Client: My target is a Rieske domain-containing protein: MTWLDICALDDINLLGSRIVAGPKGDIAIFRTSDDEVFALDDRCPHKGGPLSQGLIYGKRVACPLHNWQIELESGEAVAPDVGCAHRHDVKVENGRVLLALKSMAACA

The starting minibinder has 93 residues: LNLDYMKLKGDNAQMTFEYVDSKDKVDPKILKELRKIGKEILKEFKKLLKENGYSKKDIKRARFFIFAIPDKKEGKTHYYIKVFVPQKPQKIN

Folding the sequences together gives this model.
Amino acid sequence: MTWLDICALDDINLLGSRIVAGPKGDIAIFRTSDDEVFALDDRCPHKGGPLSQGLIYGKRVACPLHNWQIELESGEAVAPDVGCAHRHDVKVENGRVLLALKSMAACA
Amino acid sequence: LNLDYMKLKGDNAQMTFEYVDSKDKVDPKILKELRKIGKEILKEFKKLLKENGYSKKDIKRARFFIFAIPDKKEGKTHYYIKVFVPQKPQKIN
């Protein structure tokens, strides 16, 4: 697994995101209020809304188009909605955000 | 309507406002009013961006969205207005 150095954690707003142009489309890296980071395809499983522009609350993001709520840890839509955004491995090391660009894991 | 979050420095400015309703269902009348308020907030946000040195290009890209998060356990619905400047994707080599 190859980790790519994207940015400093502090380059991402609290309750904000950073968009990375990946080989298969844009990837959103989210920063929660607890300084955890999560990475999902920047497209809502419903109709492709830009999750990076959504509302982060707790460990969820609400899509701006139709208000689907997506769990940041798994990429799965919150019930009663069904679907998922593909998740990417991301971590913080020495204040740097590292992203793995290997093939995406299937949604659960 | 309360200011929940604000960041004006950098190239990813954002402000988020919250309104809490005492019902646990999304009310279309509230959404309609919040859309009117959101347009006004966007105008003020653009003034703040100009005062903070943002380019005309960035100011033109500013937009807003409204979110409604019902909480049945609490018996309330939280509404948010998010105004922000959309980011451009960062390239990786």

Where do they meet?

Consultant: The binder's third and fourth strands cover a largely nonpolar patch around target Gly54, Leu55, Tyr57, Ala62 and Pro64. Its C-terminal loop runs along the target strand bearing Ile19 and Ala21, while its N-terminal region meets target Asn13 and Leu14. All structures and outcomes here are computed predictions, not measurements.

Client: What does F67M do?

Consultant: Binder Phe67, on the third strand, rests against target Gly54, Leu55, Ala62 and Pro64. The mutant ranks worse. Methionine keeps only Leu55 and Ala62, probably covering less than a flat ring can. Binder Tyr5 also loses its hydrogen bond to target Leu14.

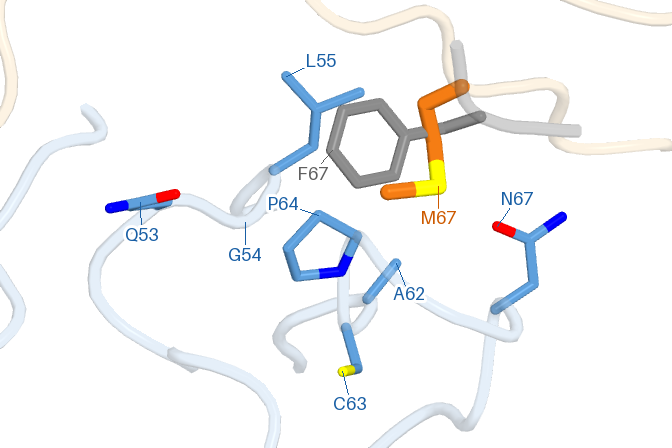
F67M near target Leu55, Ala62 and Pro64, with the old side chain gray, the new one orange and target residues blue. Dashes in these pictures mark polar contacts in a single prediction; the text follows the consensus of the predictions, so the two can differ.

Client: And F67S with K91V and I92F?

Consultant: Besides Phe67, this changes the binder's tail, where Lys91 grazes target Ala21 and Ile92 sits against Val20, Ala21 and Leu101. The combination is expected to hurt. Ser67 retains only target Leu55, Val91 still grazes Ala21, and Phe92 meets Leu4, Ile6 and Val20. Losing the ring at 67 may contribute, but no mutation is isolated.

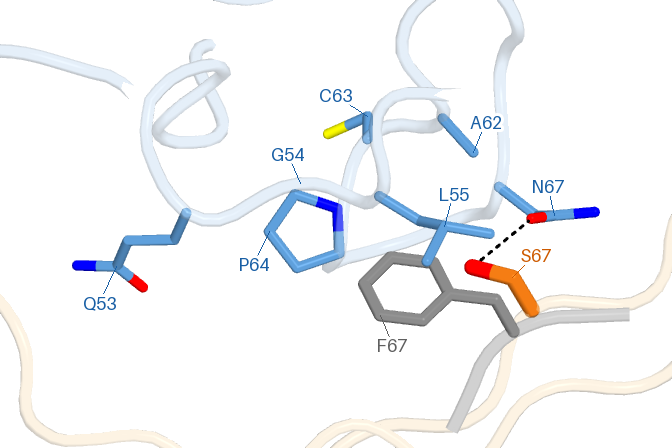
F67S beside target Gly54, Leu55, Ala62 and Pro64.

Client: What about A68H, K82T and I92N?

Consultant: Binder Ala68 makes a backbone hydrogen bond to target Asn67, Lys82 bonds to the backbone of target Gln53 and Gly54, and Ile92 supplies nonpolar tail contacts. This mutant ranks far worse. It has no reliable predicted pose, so I can only suspect the loss of lysine's reach and isoleucine's hydrophobicity.

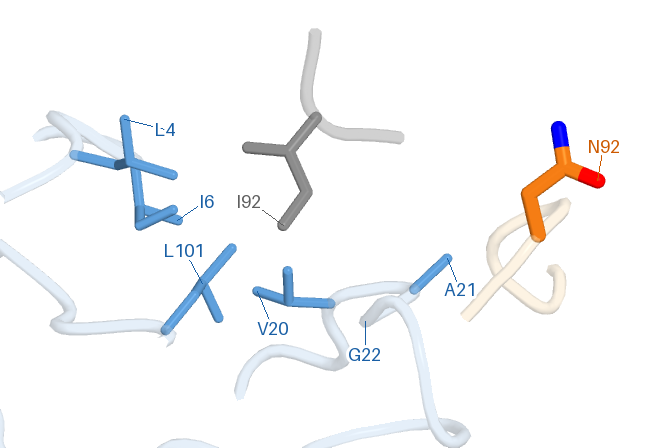
I92N, overlaid on the earlier design's pose, near target Val20, Ala21 and Leu101.

Client: How does A68P fare alone?

Consultant: Ala68, on the third strand, offers just that backbone bond to target Asn67. The mutation is predicted to be advantageous, and this mutant becomes the baseline. Proline keeps the bond and also presses against Asn67, which plausibly explains the gain, although binder Phe65 loses contact with target Gln53.

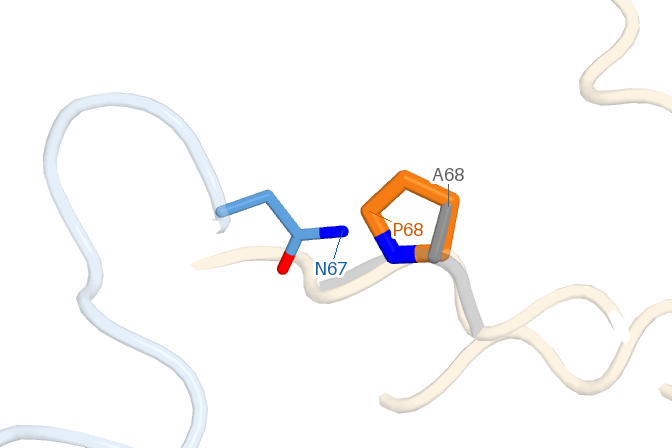
A68P beside target Asn67.

Client: What if we add F67I?

Consultant: That replaces the ring spanning target Gly54, Leu55, Ala62 and Pro64. The result is expected to be a much weaker binder. Isoleucine touches only Leu55, suggesting that this patch needs breadth as well as hydrophobicity.

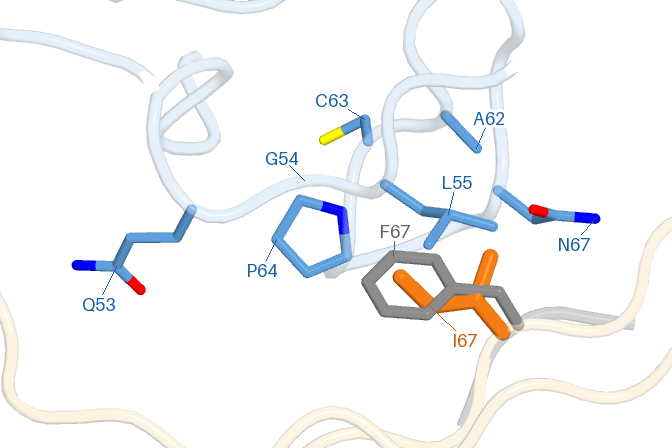
F67I among target Gly54, Leu55, Ala62 and Pro64.

Client: And F67W, F84S and P89Y together?

Consultant: Alongside Phe67, this alters binder Phe84, which leans on target Gln53, and Pro89, which lies against target Ile19, Ala21 and Asp26. The set is predicted to be severely damaging. No trustworthy pose emerges. The larger rings may crowd the interface, but tryptophan cannot be judged separately.

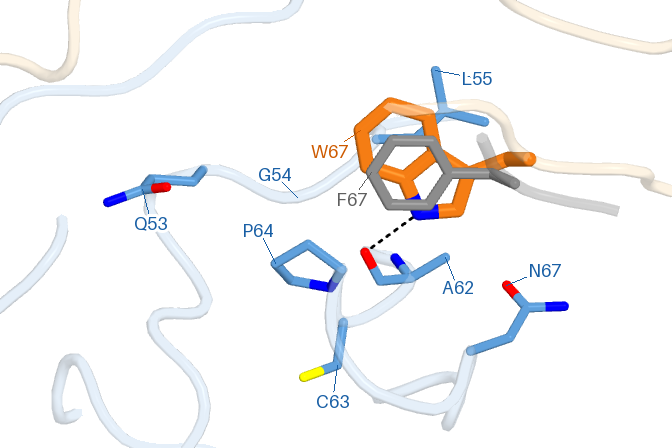
F67W near target Leu55, Ala62 and Pro64.

Client: What happens with K9M, F67S and P68T?

Consultant: Binder Lys9, in a loop, brushes target Asn13, Phe67 covers its patch, and Pro68 holds target Asn67. The mutant ranks worse. Met9 remains peripheral and Thr68 trades packing for an extra hydrogen bond to Asn67, while Ser67 reaches only target Leu55. Binder Phe65 and Gln87 gain contacts, apparently too little to offset the lost packing.

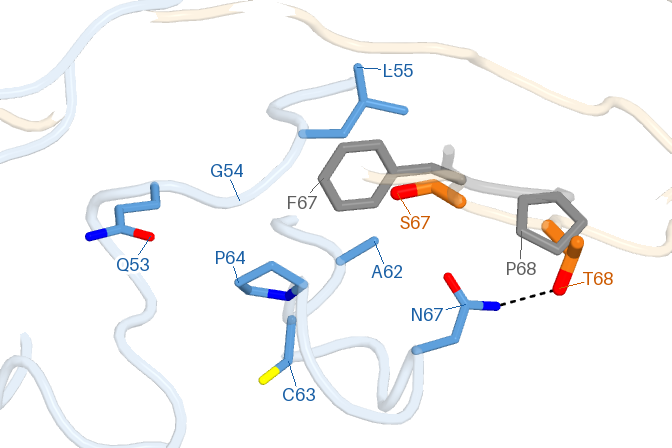
F67S and P68T with target Leu55, Pro64 and Asn67.

Client: How about I69H?

Consultant: In the baseline, third-strand Ile69 nestles against target Leu55 and Tyr57. This mutation is expected to hurt. Histidine only skims Tyr57, and its polar ring is probably a poor match for these hydrophobic neighbors.

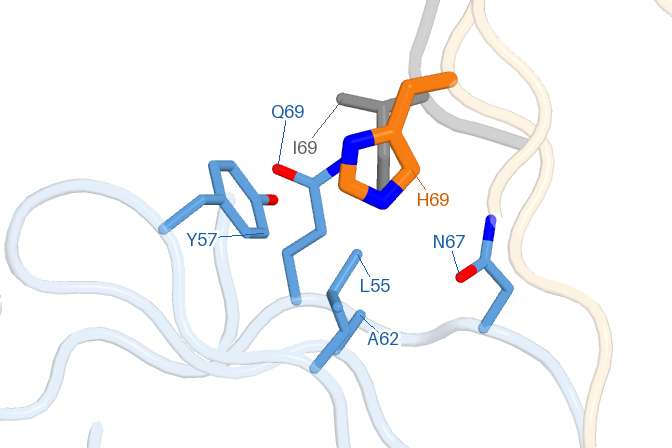
I69H beside target Leu55 and Tyr57.

Client: What of F67I, Q87W and Q90K?

Consultant: Phe67 changes along with two tail residues. Binder Gln87 hydrogen-bonds to the backbone of target Ser17 and Ile19. Gln90 bonds to target Arg18 and the Ile6 backbone, and pairs its own backbone with Ile19 and Ala21. The mutant ranks far worse, with no dependable pose. F67I is already very damaging alone, so the glutamines' share is unknown.

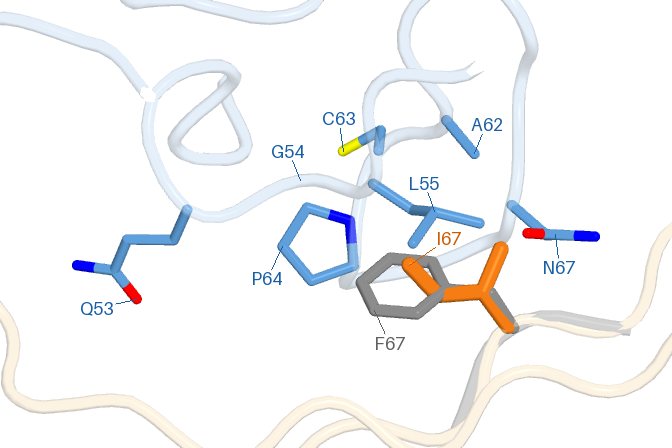
F67I, overlaid on the earlier design's pose, near target Leu55, Ala62 and Pro64.

Client: What does Y80F do?

Consultant: Binder Tyr80, on the fourth strand, contacts target Leu55. Removing its hydroxyl is predicted to be tolerated, and the baseline stays. Phenylalanine touches both Leu55 and Tyr57, so the ring seems sufficient.

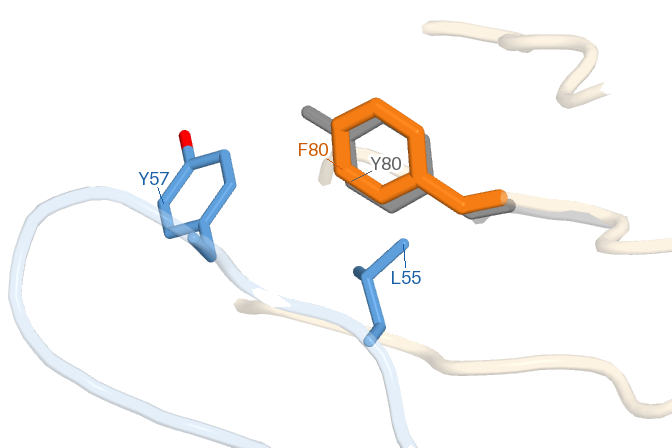
Y80F beside target Leu55 and Tyr57.

Client: And K7N?

Consultant: Binder Lys7, on the first strand, lies against target Asn13. The mutant ranks about the same and is not kept. Asparagine preserves the contact and adds a hydrogen bond to Asn13, perhaps earning little because water competes for such bonds.

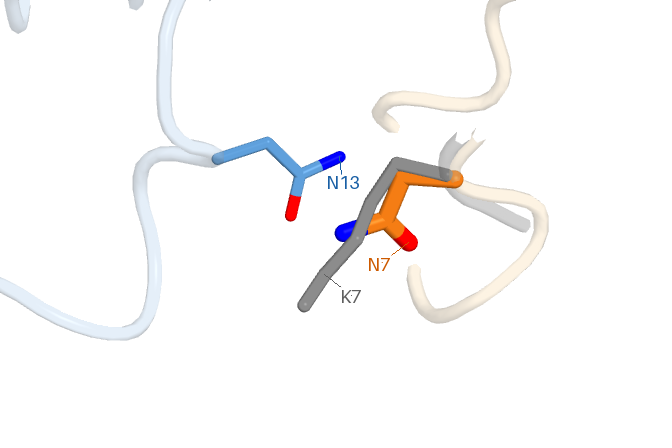
K7N beside target Asn13.

Client: Suppose Y5Q, K7N and Y80F come together?

Consultant: First-strand Tyr5 hydrogen-bonds to the backbone of target Leu14, while Lys7 and Tyr80 touch target Asn13 and Leu55, respectively. This mutant is expected to be a stronger binder, and all three mutations join A68P in the baseline. Gln5 keeps the Leu14 bond, Asn7 bonds to Asn13, and Phe80 adds target Tyr57. Small benefits may accumulate, but without Y5Q alone, credit cannot be assigned.

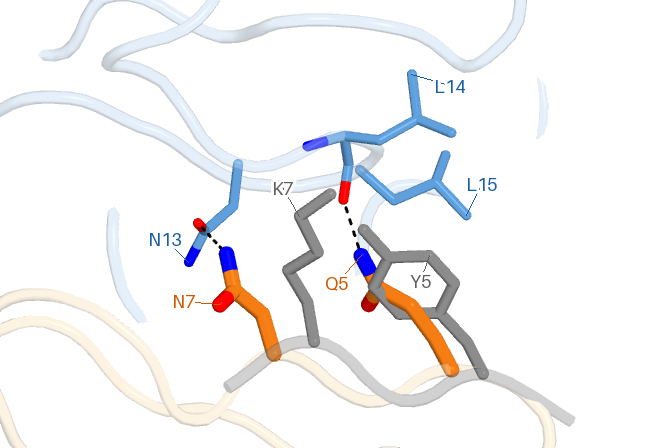
Y5Q and K7N near target Asn13, Leu14 and Leu15.

Client: How do N12K, D71Y and Q87F fare?

Consultant: Binder Asn12, in a loop, makes a backbone hydrogen bond to target Asn13, and third-strand Asp71 scarcely reaches target Tyr57. Gln87 bonds to target Ser17 and rests on Ile19. Together the mutations are expected to hurt badly. The binder cannot be placed with confidence, so contacts do not reveal the cause.

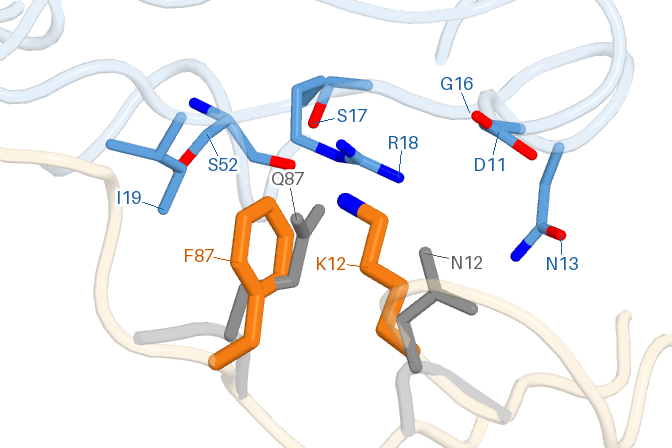
N12K and Q87F, overlaid on the earlier design's pose, near target Asn13, Ser17 and Ile19.

Client: What about P68Y?

Consultant: Binder Pro68 has both packing and a backbone bond with target Asn67. Tyrosine is predicted to be tolerated, leaving the baseline unchanged. It keeps both interactions, while binder Phe67 gains target Cys63 and Ile69 loses target Leu55. This suggests that contact with Asn67 matters more than proline's rigidity.

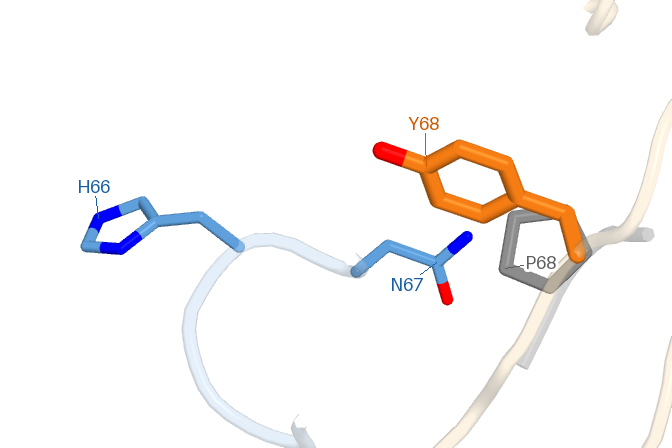
P68Y beside target His66 and Asn67.

Client: And Q5N?

Consultant: Binder Gln5 bonds to the backbone of target Leu14. The mutant ranks level with the baseline, so glutamine stays. The shorter asparagine merely brushes target Leu14 and Leu15, implying that the bond is dispensable.

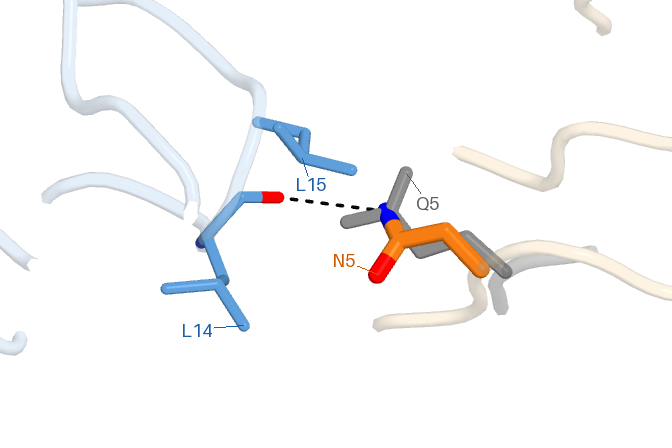
Q5N near target Leu14 and Leu15.

Client: What does P89G do?

Consultant: Pro89 seats the binder's tail against target Ile19, Ala21 and Asp26. The mutant is expected to be a weaker binder. Glycine makes no lasting target contact, although binder Gln87 gains a bond to the Ile19 backbone. Lost packing and a floppier loop are both plausible reasons.

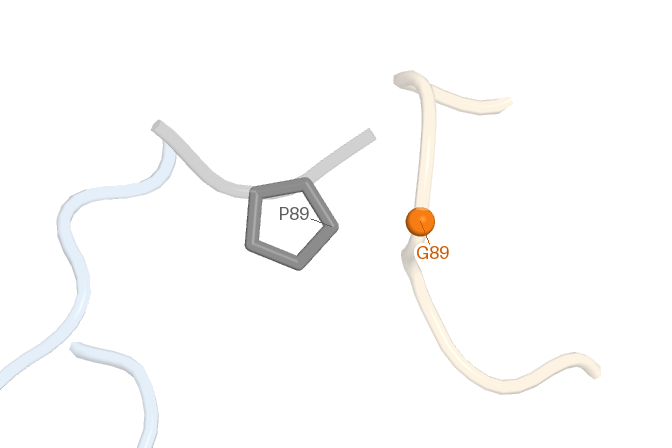
P89G, with the old binder overlaid on the new pose and no target residue close enough to draw.

Client: Which design ranks best overall?

Consultant: The one carrying Y5Q, K7N, A68P and Y80F: LNLDQMNLKGDNAQMTFEYVDSKDKVDPKILKELRKIGKEILKEFKKLLKENGYSKKDIKRARFFIFPIPDKKEGKTHYFIKVFVPQKPQKIN

It ranks far better than the start, and its interface is predicted with confidence.

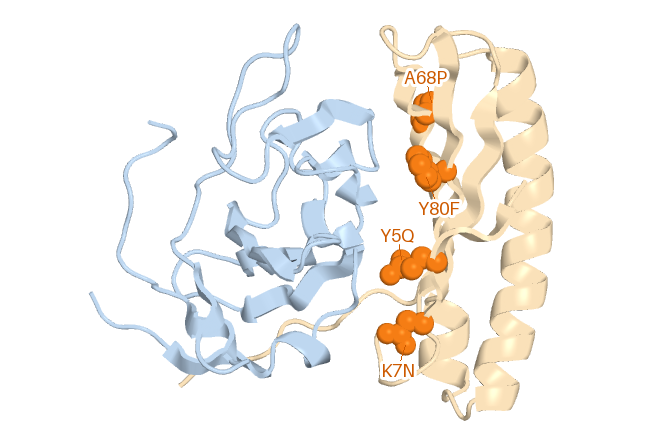
The final complex, with the target pale blue, the binder pale orange and side chains that differ from the start as orange spheres.

Client: So what does this target want from a binder?

Consultant: The predictions favor broad nonpolar coverage around target Leu55, with phenylalanine at binder position 67, isoleucine at 69 and an aromatic ring at 80. At 68, they favor a residue that lies against target Asn67 while keeping the backbone bond, as proline and tyrosine do. In the tail, they favor Pro89 against target Ile19 and Ala21.

Binder Lys82, Gln87 and Gln90 supply hydrogen bonds and Ile92 adds hydrophobic contact. Keeping them is prudent, though they change only in combinations. Positions 5 and 7 appear more forgiving and accept amide side chains.

The predictions argue against methionine or isoleucine at 67, and probably serine too, as well as histidine at 69 and glycine at 89. Preserving close packing appears more valuable here than adding an isolated hydrogen bond.